The surface that the binder covers is mixed: nonpolar and aromatic side chains from strands and loops, exposed loop backbone, and a helix that carries several charges. It belongs to a Mov34/MPN/PAD-1 family protein from Pseudomonadota, and the sequence shown may be one domain of it. The binder is an 88-residue helical minibinder. Structures and outcomes here are all computed predictions; none has been measured in an experiment.

Target sequence: MPEQGFRFRIPGAQWQIEFCGESLRALGQHVQHGFNTVEVAGQLFTRDINGPVVRVDKVTNPVSRWARYAGVRLDLKVIQKERDRLFREGLHCLGFWHSHPEACPSPSHADLALAAEQAVASGDDFTGLIFVIIGYSPFPKGLGVWVHDGTQLWRAEHIEKQG

Starting binder sequence: MVSIKEFDFRLRVAARNLYYLIKDSSLSAEDRLRLAEELAEAFRAGSTEALDKLGRKILRLADSGDSSVSDPELEQRAEAVYRRIFGR

Here is the predicted structure of the unmutated complex.
Amino acid sequence: MPEQGFRFRIPGAQWQIEFCGESLRALGQHVQHGFNTVEVAGQLFTRDINGPVVRVDKVTNPVSRWARYAGVRLDLKVIQKERDRLFREGLHCLGFWHSHPEACPSPSHADLALAAEQAVASGDDFTGLIFVIIGYSPFPKGLGVWVHDGTQLWRAEHIEKQG
Amino acid sequence: MVSIKEFDFRLRVAARNLYYLIKDSSLSAEDRLRLAEELAEAFRAGSTEALDKLGRKILRLADSGDSSVSDPELEQRAEAVYRRIFGR
């Protein structure tokens, strides 16, 4: 059920990532269909850092709406101001998202390298970063989720519900 | 994947957000070093509550708002603290 949210987990981890209806709708607004071929990007935020489920409570699209395919970048000053403003509102930055003109984002070495390079270019340390790539298939198929642990990027898998 | 089971993602997210807040602030190099050390202590304690309290302290200090003066030695020391928390 899209309204109830989708959960993702790196196999073996004791914690999960959840995208709820509001965040799914916000991401869905930026899916690249035939009308929009420009990559867009933004940040992901959570209000609650104390539970075993990390919920994505807010998805943003700060002014920089695209970057070159091989060198995707967000405007560093804009994302810093956004993080500061939202932190004052009780929101913690989880990481980044961007759109891709594929139905189902599959991890290729180029996509993963680009996501990691984007994080480096923003000047962030890699500890605890979520990277999301959205494709044009209905979610969750179109929702690709990865986590950088400070050393490498791990793919989080969708957790299917029973019933 | 036993090691990934022990990874405290929430604690790292909380710490990283304080790192951002300190790094992007107008606070003095001296204050930023002290706050980096407090961040390291809270992180080692494994306390997201302590990190949250530290965040509120940082915001209060930043709101008092004097221009900072650069101090490369203090900045290098703060960076060393962060490297111990986050890795390279």

In the starting design, helix 1 of the binder makes most of the contacts. Its Phe9 packs on target Trp15, Val54, Leu94, Gly128, Ile130 and Val147. Its Arg16 and Asn17 hydrogen-bond to target backbone, and its Leu18 and Leu21 pack on target Phe87. Binder Asp24 forms a salt bridge with target Arg83, and Asp63, in helix 3, forms one with target Arg88. Each design below edits the best one so far, called the reference.

## Design 1: position 20

The edit is arginine in place of Tyr20, in helix 1 of the binder. The tyrosine packs on target Arg83.

Affinity of the binder for the target following this edit, with the starting design as reference, is predicted to decrease by a large margin. Arg20 makes only slight contact with target Gln80, Ser122 and Asp124, and binder Arg10, Arg16 and Asn17 each lose a contact. A likely reason is that a second positive charge suits Arg83 less well than an aromatic ring does. The starting design remains the reference.

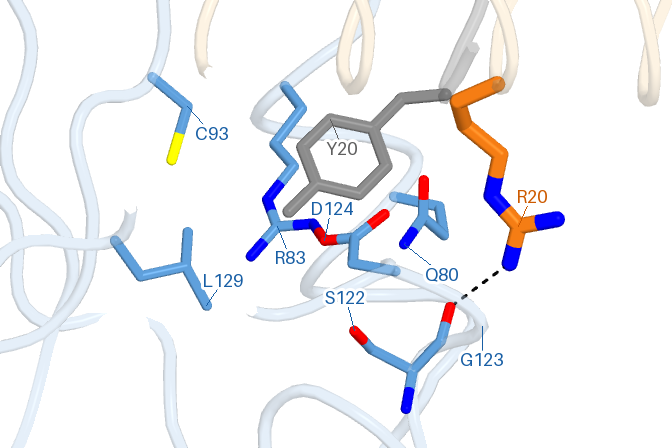
Arginine (orange) in place of binder Tyr20 (gray), with target residues Gln80, Arg83, Cys93, Ser122, Gly123, Asp124 and Leu129 in blue. Each close-up shows one of several predicted models, with close polar atoms joined by dashes; the discussion ignores those that don't recur across predictions.

## Design 2: positions 13 and 19

Two edits in helix 1 are made together: tyrosine in place of Val13 and arginine in place of Tyr19. Val13 packs on target Leu94, while Tyr19 has only a slight contact with target Asp125.

With both edits evaluated, this binder is predicted to bind more weakly than the reference. Tyr13 adds packing on target Val54 and Gly128 and a hydrogen bond to the backbone of Gly128, and Arg19 hydrogen-bonds to the backbone of Gly123. Elsewhere, however, binder Phe9 loses Ile130, and Arg10 and Arg16 each lose a backbone hydrogen bond. The larger Tyr13 may disturb its neighbors, but the pair does not show which edit matters. Neither is kept.

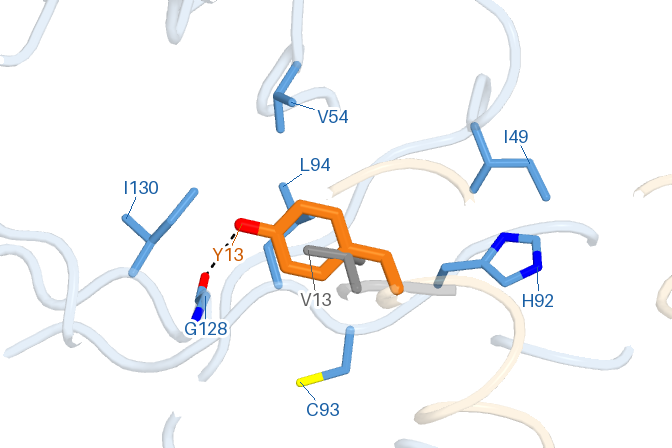
Tyrosine in place of binder Val13, with target residues Ile49, Val54, His92, Cys93, Leu94, Gly128 and Ile130.

## Design 3: positions 25 and 52

The edits are leucine in place of Ser25, in a loop, and isoleucine in place of Asp52, in helix 3. Ser25 has no steady contact with the target, and Asp52 only a slight one with target His92.

If both edits are made, the binder is predicted to bind the target better. Leu25 packs on target Asp84 and Ile52 on target Ile49. Binder Tyr19 gains packing on Gly123 and Phe126, and Tyr20 on Ser122. A nonpolar side chain probably suits Ile49 better than a charged one, though the two edits are not separated. Both are carried forward, and this design becomes the reference.

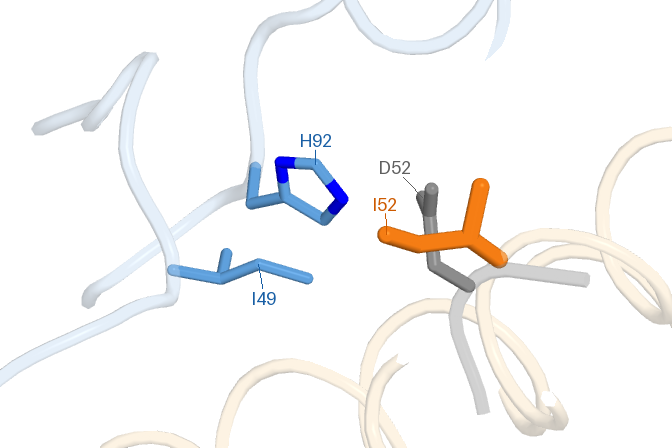
Isoleucine in place of binder Asp52, with target residues Ile49 and His92.

## Design 4: positions 5 and 20

Histidine in place of Lys5, in a loop, is combined with threonine in place of Tyr20. Lys5 packs on target Gly12 and Ala13. Tyr20 packs on target Arg83 and Ser122 and hydrogen-bonds to Ser122.

Affinity following these edits is predicted to decrease relative to the reference. His5 keeps its packing and adds hydrogen bonds to the backbone of Pro11 and, through its own backbone, to Gln14. Thr20 makes only slight contact with Arg83 and Asp84, and neighboring Tyr19 loses Gly123 and Phe126. Threonine is probably too small to replace the tyrosine's surface, but each edit's share remains open. Neither is kept.

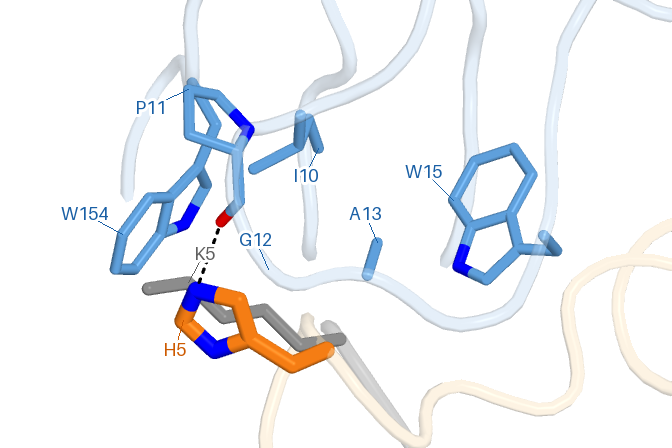
Histidine in place of binder Lys5, with target residues Ile10, Pro11, Gly12, Ala13, Trp15 and Trp154.

## Design 5: position 14

The edit is arginine in place of Ala14, in helix 1. The alanine has a slight contact with target Ile49.

This binder is predicted to bind far more weakly than the reference. Arg14 is not placed with confidence, so its contacts cannot be read. A long, charged side chain may be hard to accommodate where a small one sits beside nonpolar Ile49. The edit is dropped.

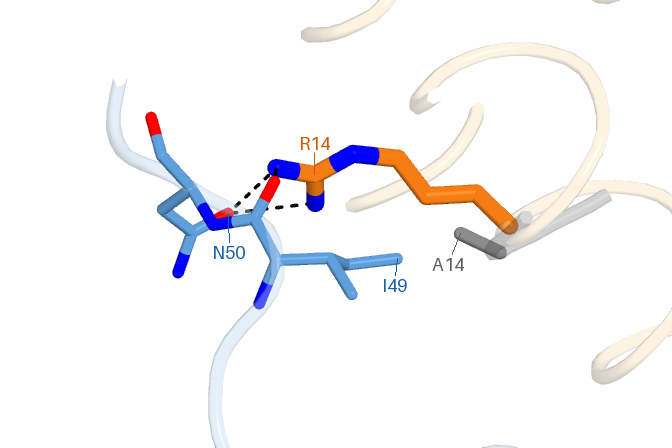
Arginine in place of binder Ala14, with target residues Ile49 and Asn50.

## Design 6: positions 5 and 48

Tyrosine in place of Lys5 is paired with glycine in place of Thr48, in helix 3. Lys5 packs on target Gly12 and Ala13, and Thr48 on target Ile49.

If these edits are made, the binder is predicted to bind the target worse. Tyr5 keeps both packing contacts and adds a backbone-to-backbone hydrogen bond with Gln14. Gly48 has no steady contact, and binder Ile52 also loses Ile49. Glycine has no side chain to offer Ile49, which may contribute, but the pair cannot assign the loss. The reference is unchanged.

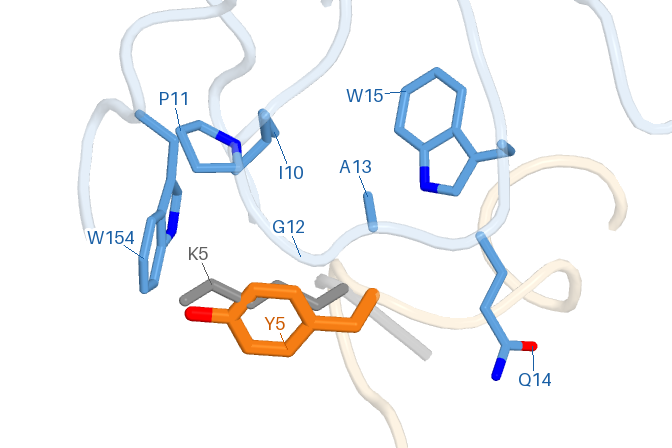
Tyrosine in place of binder Lys5, with target residues Ile10, Pro11, Gly12, Ala13, Gln14, Trp15 and Trp154.

## Design 7: positions 18, 20, 21 and 59

Four edits are combined: alanine in place of Leu18, phenylalanine in place of Tyr20, valine in place of Leu21 and tyrosine in place of Leu59. All three leucines pack on target Phe87; Leu21 also touches Asp84, and Leu59 touches Arg88. Tyr20 packs on Arg83 and Ser122 and hydrogen-bonds to Ser122.

Affinity following these edits is predicted to fall far below that of the reference. None of the four new side chains is placed with confidence. Alanine and valine are smaller than leucine, so Phe87 may be left with less nonpolar cover, but no single edit can be blamed. None is kept.

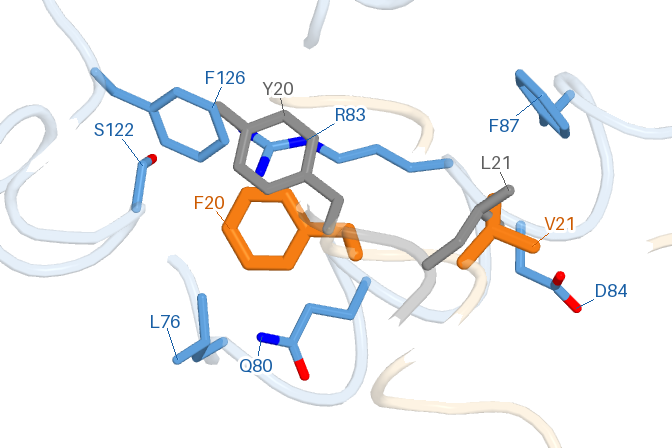
Phenylalanine in place of binder Tyr20 and valine in place of binder Leu21, with target residues Leu76, Gln80, Arg83, Asp84, Phe87, Ser122 and Phe126.

## Design 8: positions 16, 25, 87 and 88

The edits are methionine in place of Arg16, valine in place of Leu25, leucine in place of binder Gly87 and isoleucine in place of binder Arg88. Arg16 hydrogen-bonds to the backbone of target Leu94 and Gly128 and packs on Phe126 and Leu129. Leu25 packs on Asp84, and the last two positions have only slight contact with Asp125.

Evaluated together, these edits give a binder predicted to bind far more weakly than the reference. Met16 keeps only its packing on Leu129, Val25 has slight contacts, and Leu87 and Ile88 have none that is steady. Methionine cannot replace the arginine's hydrogen bonds, a probable part of the loss, though four edits changed at once. All are dropped.

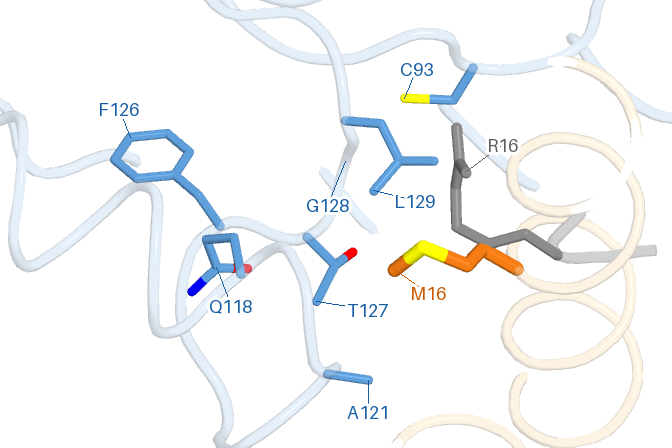
Methionine in place of binder Arg16, with target residues Cys93, Gln118, Ala121, Phe126, Thr127, Gly128 and Leu129.

## Design 9: positions 4, 17, 25 and 86

This design has lysine in place of Ile4, threonine in place of Asn17, methionine in place of Leu25 and aspartate in place of Phe86. Ile4 packs on target Ile10, Asp149 and Trp154. Asn17 packs on Phe87, His92 and Cys93 and hydrogen-bonds to the backbone of Cys93. Leu25 packs on Asp84, and Phe86 on Phe126.

If these edits are made, the binder is predicted to bind the target much worse. No new side chain has a confident position. Placing charges where Ile4 and Phe86 meet nonpolar residues is probably unfavorable, but the four effects cannot be separated. The reference stands.

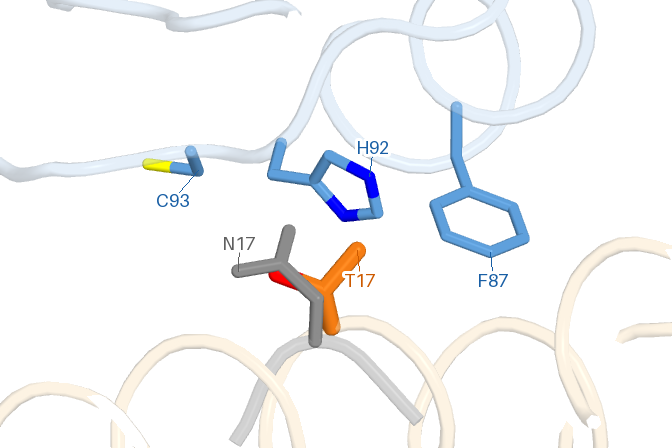
Threonine in place of binder Asn17, with target residues Phe87, His92 and Cys93.

## Design 10: position 9

The edit is leucine in place of Phe9, in helix 1. In the reference, the phenylalanine packs on target Trp15, Val54, Gly128 and Ile130.

Affinity of the binder for the target following this edit is predicted to increase. Leu9 keeps Trp15, Gly128 and Ile130, gives up Val54, and adds Ile17 and Val147. Binder Lys5 loses its packing on Gly12 and Ala13, while Thr48 gains a hydrogen bond to Asn50. The smaller side chain, still nonpolar, may fit better among these residues. As the only change, it accounts for the predicted gain. It is carried forward in the new reference.

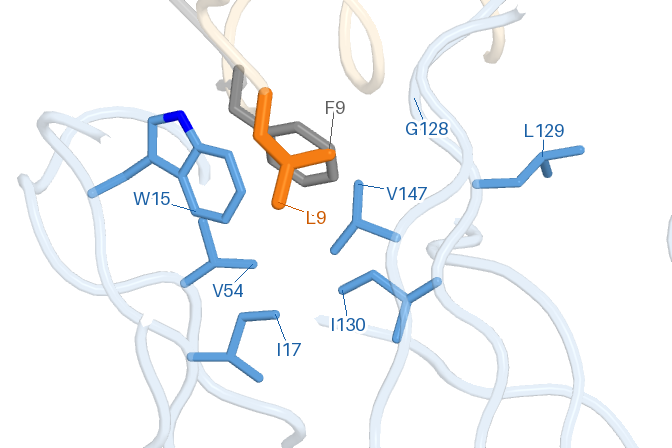
Leucine in place of binder Phe9, with target residues Trp15, Ile17, Val54, Gly128, Leu129, Ile130 and Val147.

## Design 11: positions 5, 12, 24 and 44

The edits are glutamate in place of Lys5, tyrosine in place of Arg12, serine in place of Asp24 and asparagine in place of Arg44. Lys5 now has only slight contacts, and Arg12 hydrogen-bonds to target Thr127. Asp24 pairs with Arg83 and hydrogen-bonds to Gln80, but lies close to like-charged Asp84. Arg44 has no steady contact.

This binder is predicted to bind more strongly than the reference. Glu5 packs on Gly12, Tyr12 packs on Thr127, Ser24 hydrogen-bonds to Asp84, and Asn44 touches nothing steadily. Binder Arg16 gains a salt bridge with Asp125 and a hydrogen bond to the backbone of Thr127. Serine removes a likely repulsion from Asp84 but also gives up the Arg83 salt bridge, so the source of the gain stays open. All four edits are carried forward.

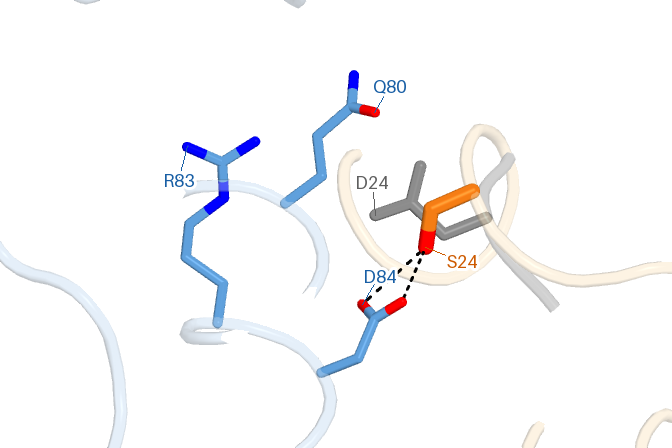
Serine in place of binder Asp24, with target residues Gln80, Arg83 and Asp84.

## Design 12: positions 9, 12, 24 and 85

Two edits restore starting residues: phenylalanine in place of Leu9 and arginine in place of Tyr12. Asparagine in place of Ser24 and valine in place of Ile85 join them. Leu9 packs on target Trp15, Ile17, Gly128 and Ile130, Tyr12 packs on Thr127, and Ser24 hydrogen-bonds to Asp84. Ile85 has no steady contact.

If these edits are made, the binder is predicted to bind the target worse. Phe9 touches more residues than Leu9 did, Arg12 packs on Phe126 and hydrogen-bonds to the backbone of Thr127, and Asn24 moves to Gln80. Binder Arg16 loses both Asp125 and the Thr127 backbone. Like charges on Arg12 and Arg16 may compete for this loop, but the edits are not separated. None is kept.

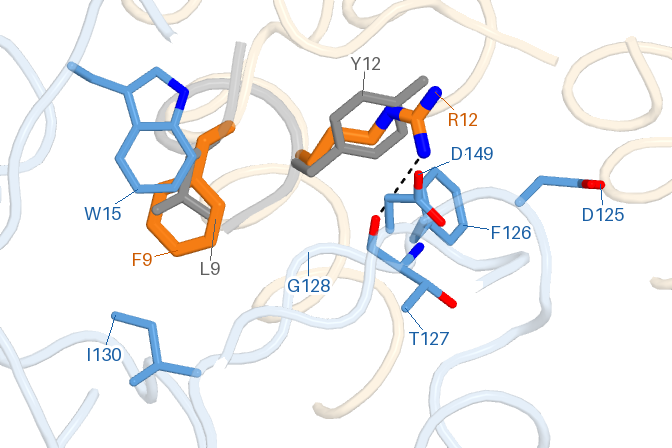
Phenylalanine in place of binder Leu9 and arginine in place of binder Tyr12, with target residues Trp15, Asp125, Phe126, Thr127, Gly128, Ile130 and Asp149.

## Design 13: positions 48 and 52

Isoleucine in place of Thr48 is combined with leucine in place of Ile52, both in helix 3. Thr48 hydrogen-bonds to target Asn50, and Ile52 packs on target Ile49.

Affinity following these edits is predicted to be maintained, roughly level with the reference. Ile48 now packs on Ile49, while Leu52 makes only slight contacts with Ile49, Asn50 and His92. One nonpolar partner for Ile49 seems to stand in for another. The reference is retained without these edits.

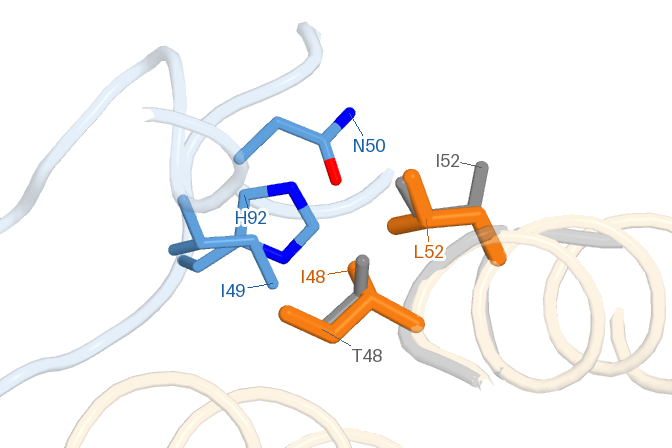
Isoleucine in place of binder Thr48 and leucine in place of binder Ile52, with target residues Ile49, Asn50 and His92.

## Design 14: positions 1 and 49

The edits are glutamine in place of Met1, in a loop, and aspartate in place of Glu49, in helix 3. Neither original residue has a steady contact with the target.

This binder is predicted to bind about as strongly as the reference. Gln1 and Asp49 make only slight contacts, with Thr151 and Asn50. Binder Arg88 gains a salt bridge with Asp124, yet no clear benefit is predicted. Little change is plausible where both old and new side chains hardly meet the target. The edits are not carried forward.

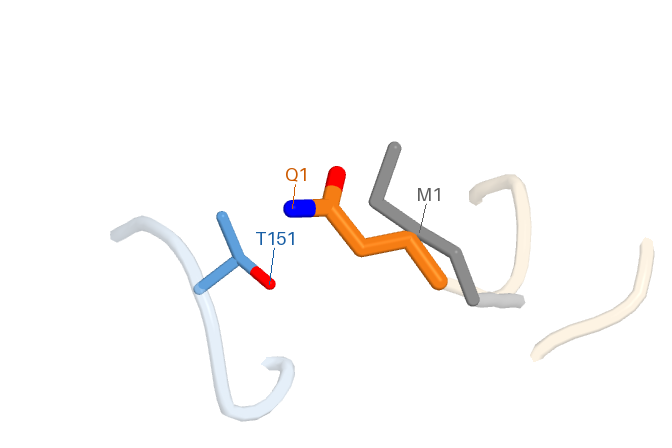
Glutamine in place of binder Met1, with target residue Thr151.

## Design 15: position 48

Isoleucine in place of Thr48 is now made alone. The threonine hydrogen-bonds to target Asn50.

If this edit is made, the binder is predicted to bind the target about equally well. Ile48 packs on Ile49, and binder Tyr19 gains a hydrogen bond to the backbone of Gly123, while Arg16 loses its salt bridge with Asp125. Nonpolar packing may offset the lost polar contact. Thr48 stays in the reference.

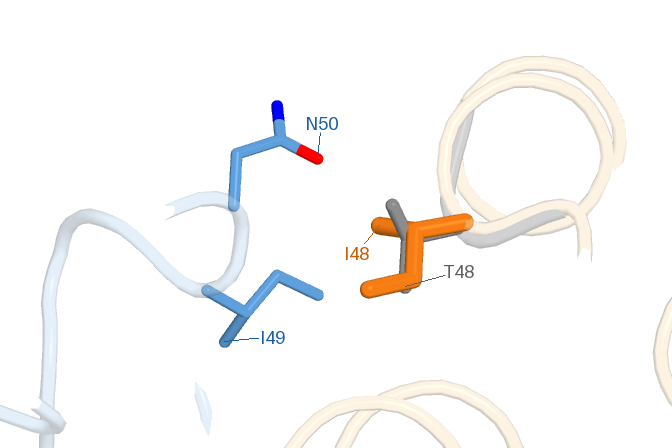
Isoleucine in place of binder Thr48, with target residues Ile49 and Asn50.

## Design 16: positions 16 and 25

Asparagine in place of Arg16 is paired with glutamine in place of Leu25. Arg16 forms a salt bridge with target Asp125, hydrogen-bonds to the backbone of Thr127 and packs on Leu129. Leu25 has slight contacts with Asp84 and Arg88.

Affinity following these edits is predicted to stay about the same as that of the reference. Asn16 keeps the hydrogen bond to the Thr127 backbone, and Gln25 hydrogen-bonds to Asp84 and Arg88. These polar contacts may compensate for the lost salt bridge, though the pair hides each share. Neither edit is adopted.

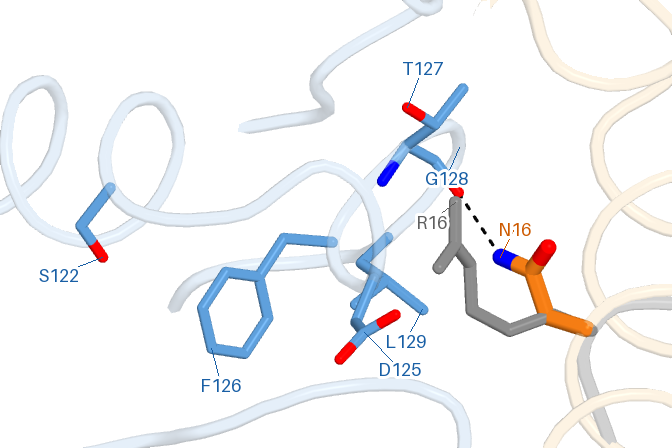
Asparagine in place of binder Arg16, with target residues Ser122, Asp125, Phe126, Thr127, Gly128 and Leu129.

## The best design

Design 11 remains the best. It combines Leu25 and Ile52 from design 3, Leu9 from design 10, and its own Glu5, Tyr12, Ser24 and Asn44. It is predicted to bind far better than the starting design.

Final binder sequence: MVSIEEFDLRLYVAARNLYYLIKSLSLSAEDRLRLAEELAEAFNAGSTEALIKLGRKILRLADSGDSSVSDPELEQRAEAVYRRIFGR

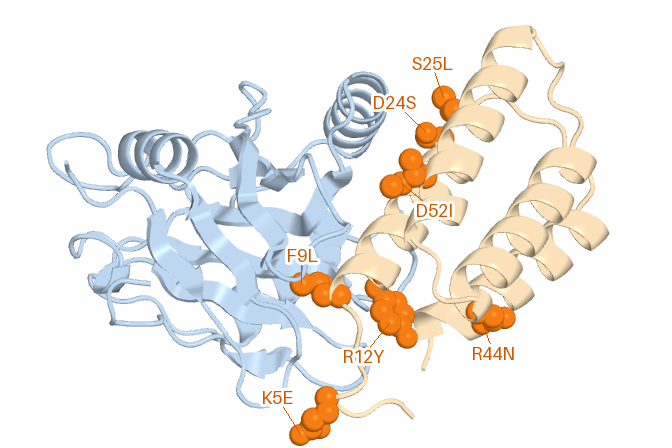
The whole final complex, with the target in pale blue, the binder in pale orange and the side chains that differ from the start as orange spheres.

## What this target wants from a binder

The predictions favor a nonpolar helix 1 residue at binder position 9, facing target Trp15, Ile17, Gly128 and Ile130. Leucine is preferred to phenylalanine there when tested alone, even though phenylalanine can touch more residues. Position 14 favors a small side chain, and arginine is strongly disfavored. Tyrosine is favored at position 20, beside Arg83: arginine alone is much worse, and threonine and phenylalanine appear only in weaker combinations.

Target Phe87 is covered by leucines at positions 18, 21 and 59, and Ile4 and Phe86 meet other largely nonpolar areas. Replacing these residues accompanies large predicted losses, but only in groups, so their separate weights are unknown. The same doubt applies to Asn17, which bonds to the Cys93 backbone.

Position 16 appears to need a polar side chain that can reach loop backbone. Arginine does so, asparagine is tolerated in a pair, and methionine occurs in a much weaker group. Near Ile49, isoleucine at position 52 is favored over aspartate within a pair, and position 48 accepts threonine or isoleucine. Glutamate at 5, tyrosine at 12 and serine at 24 are supported only as a set.

What to avoid, on these predictions, is charge against nonpolar patches, added positive charge beside Arg83, and judging an edit by its number of contacts alone.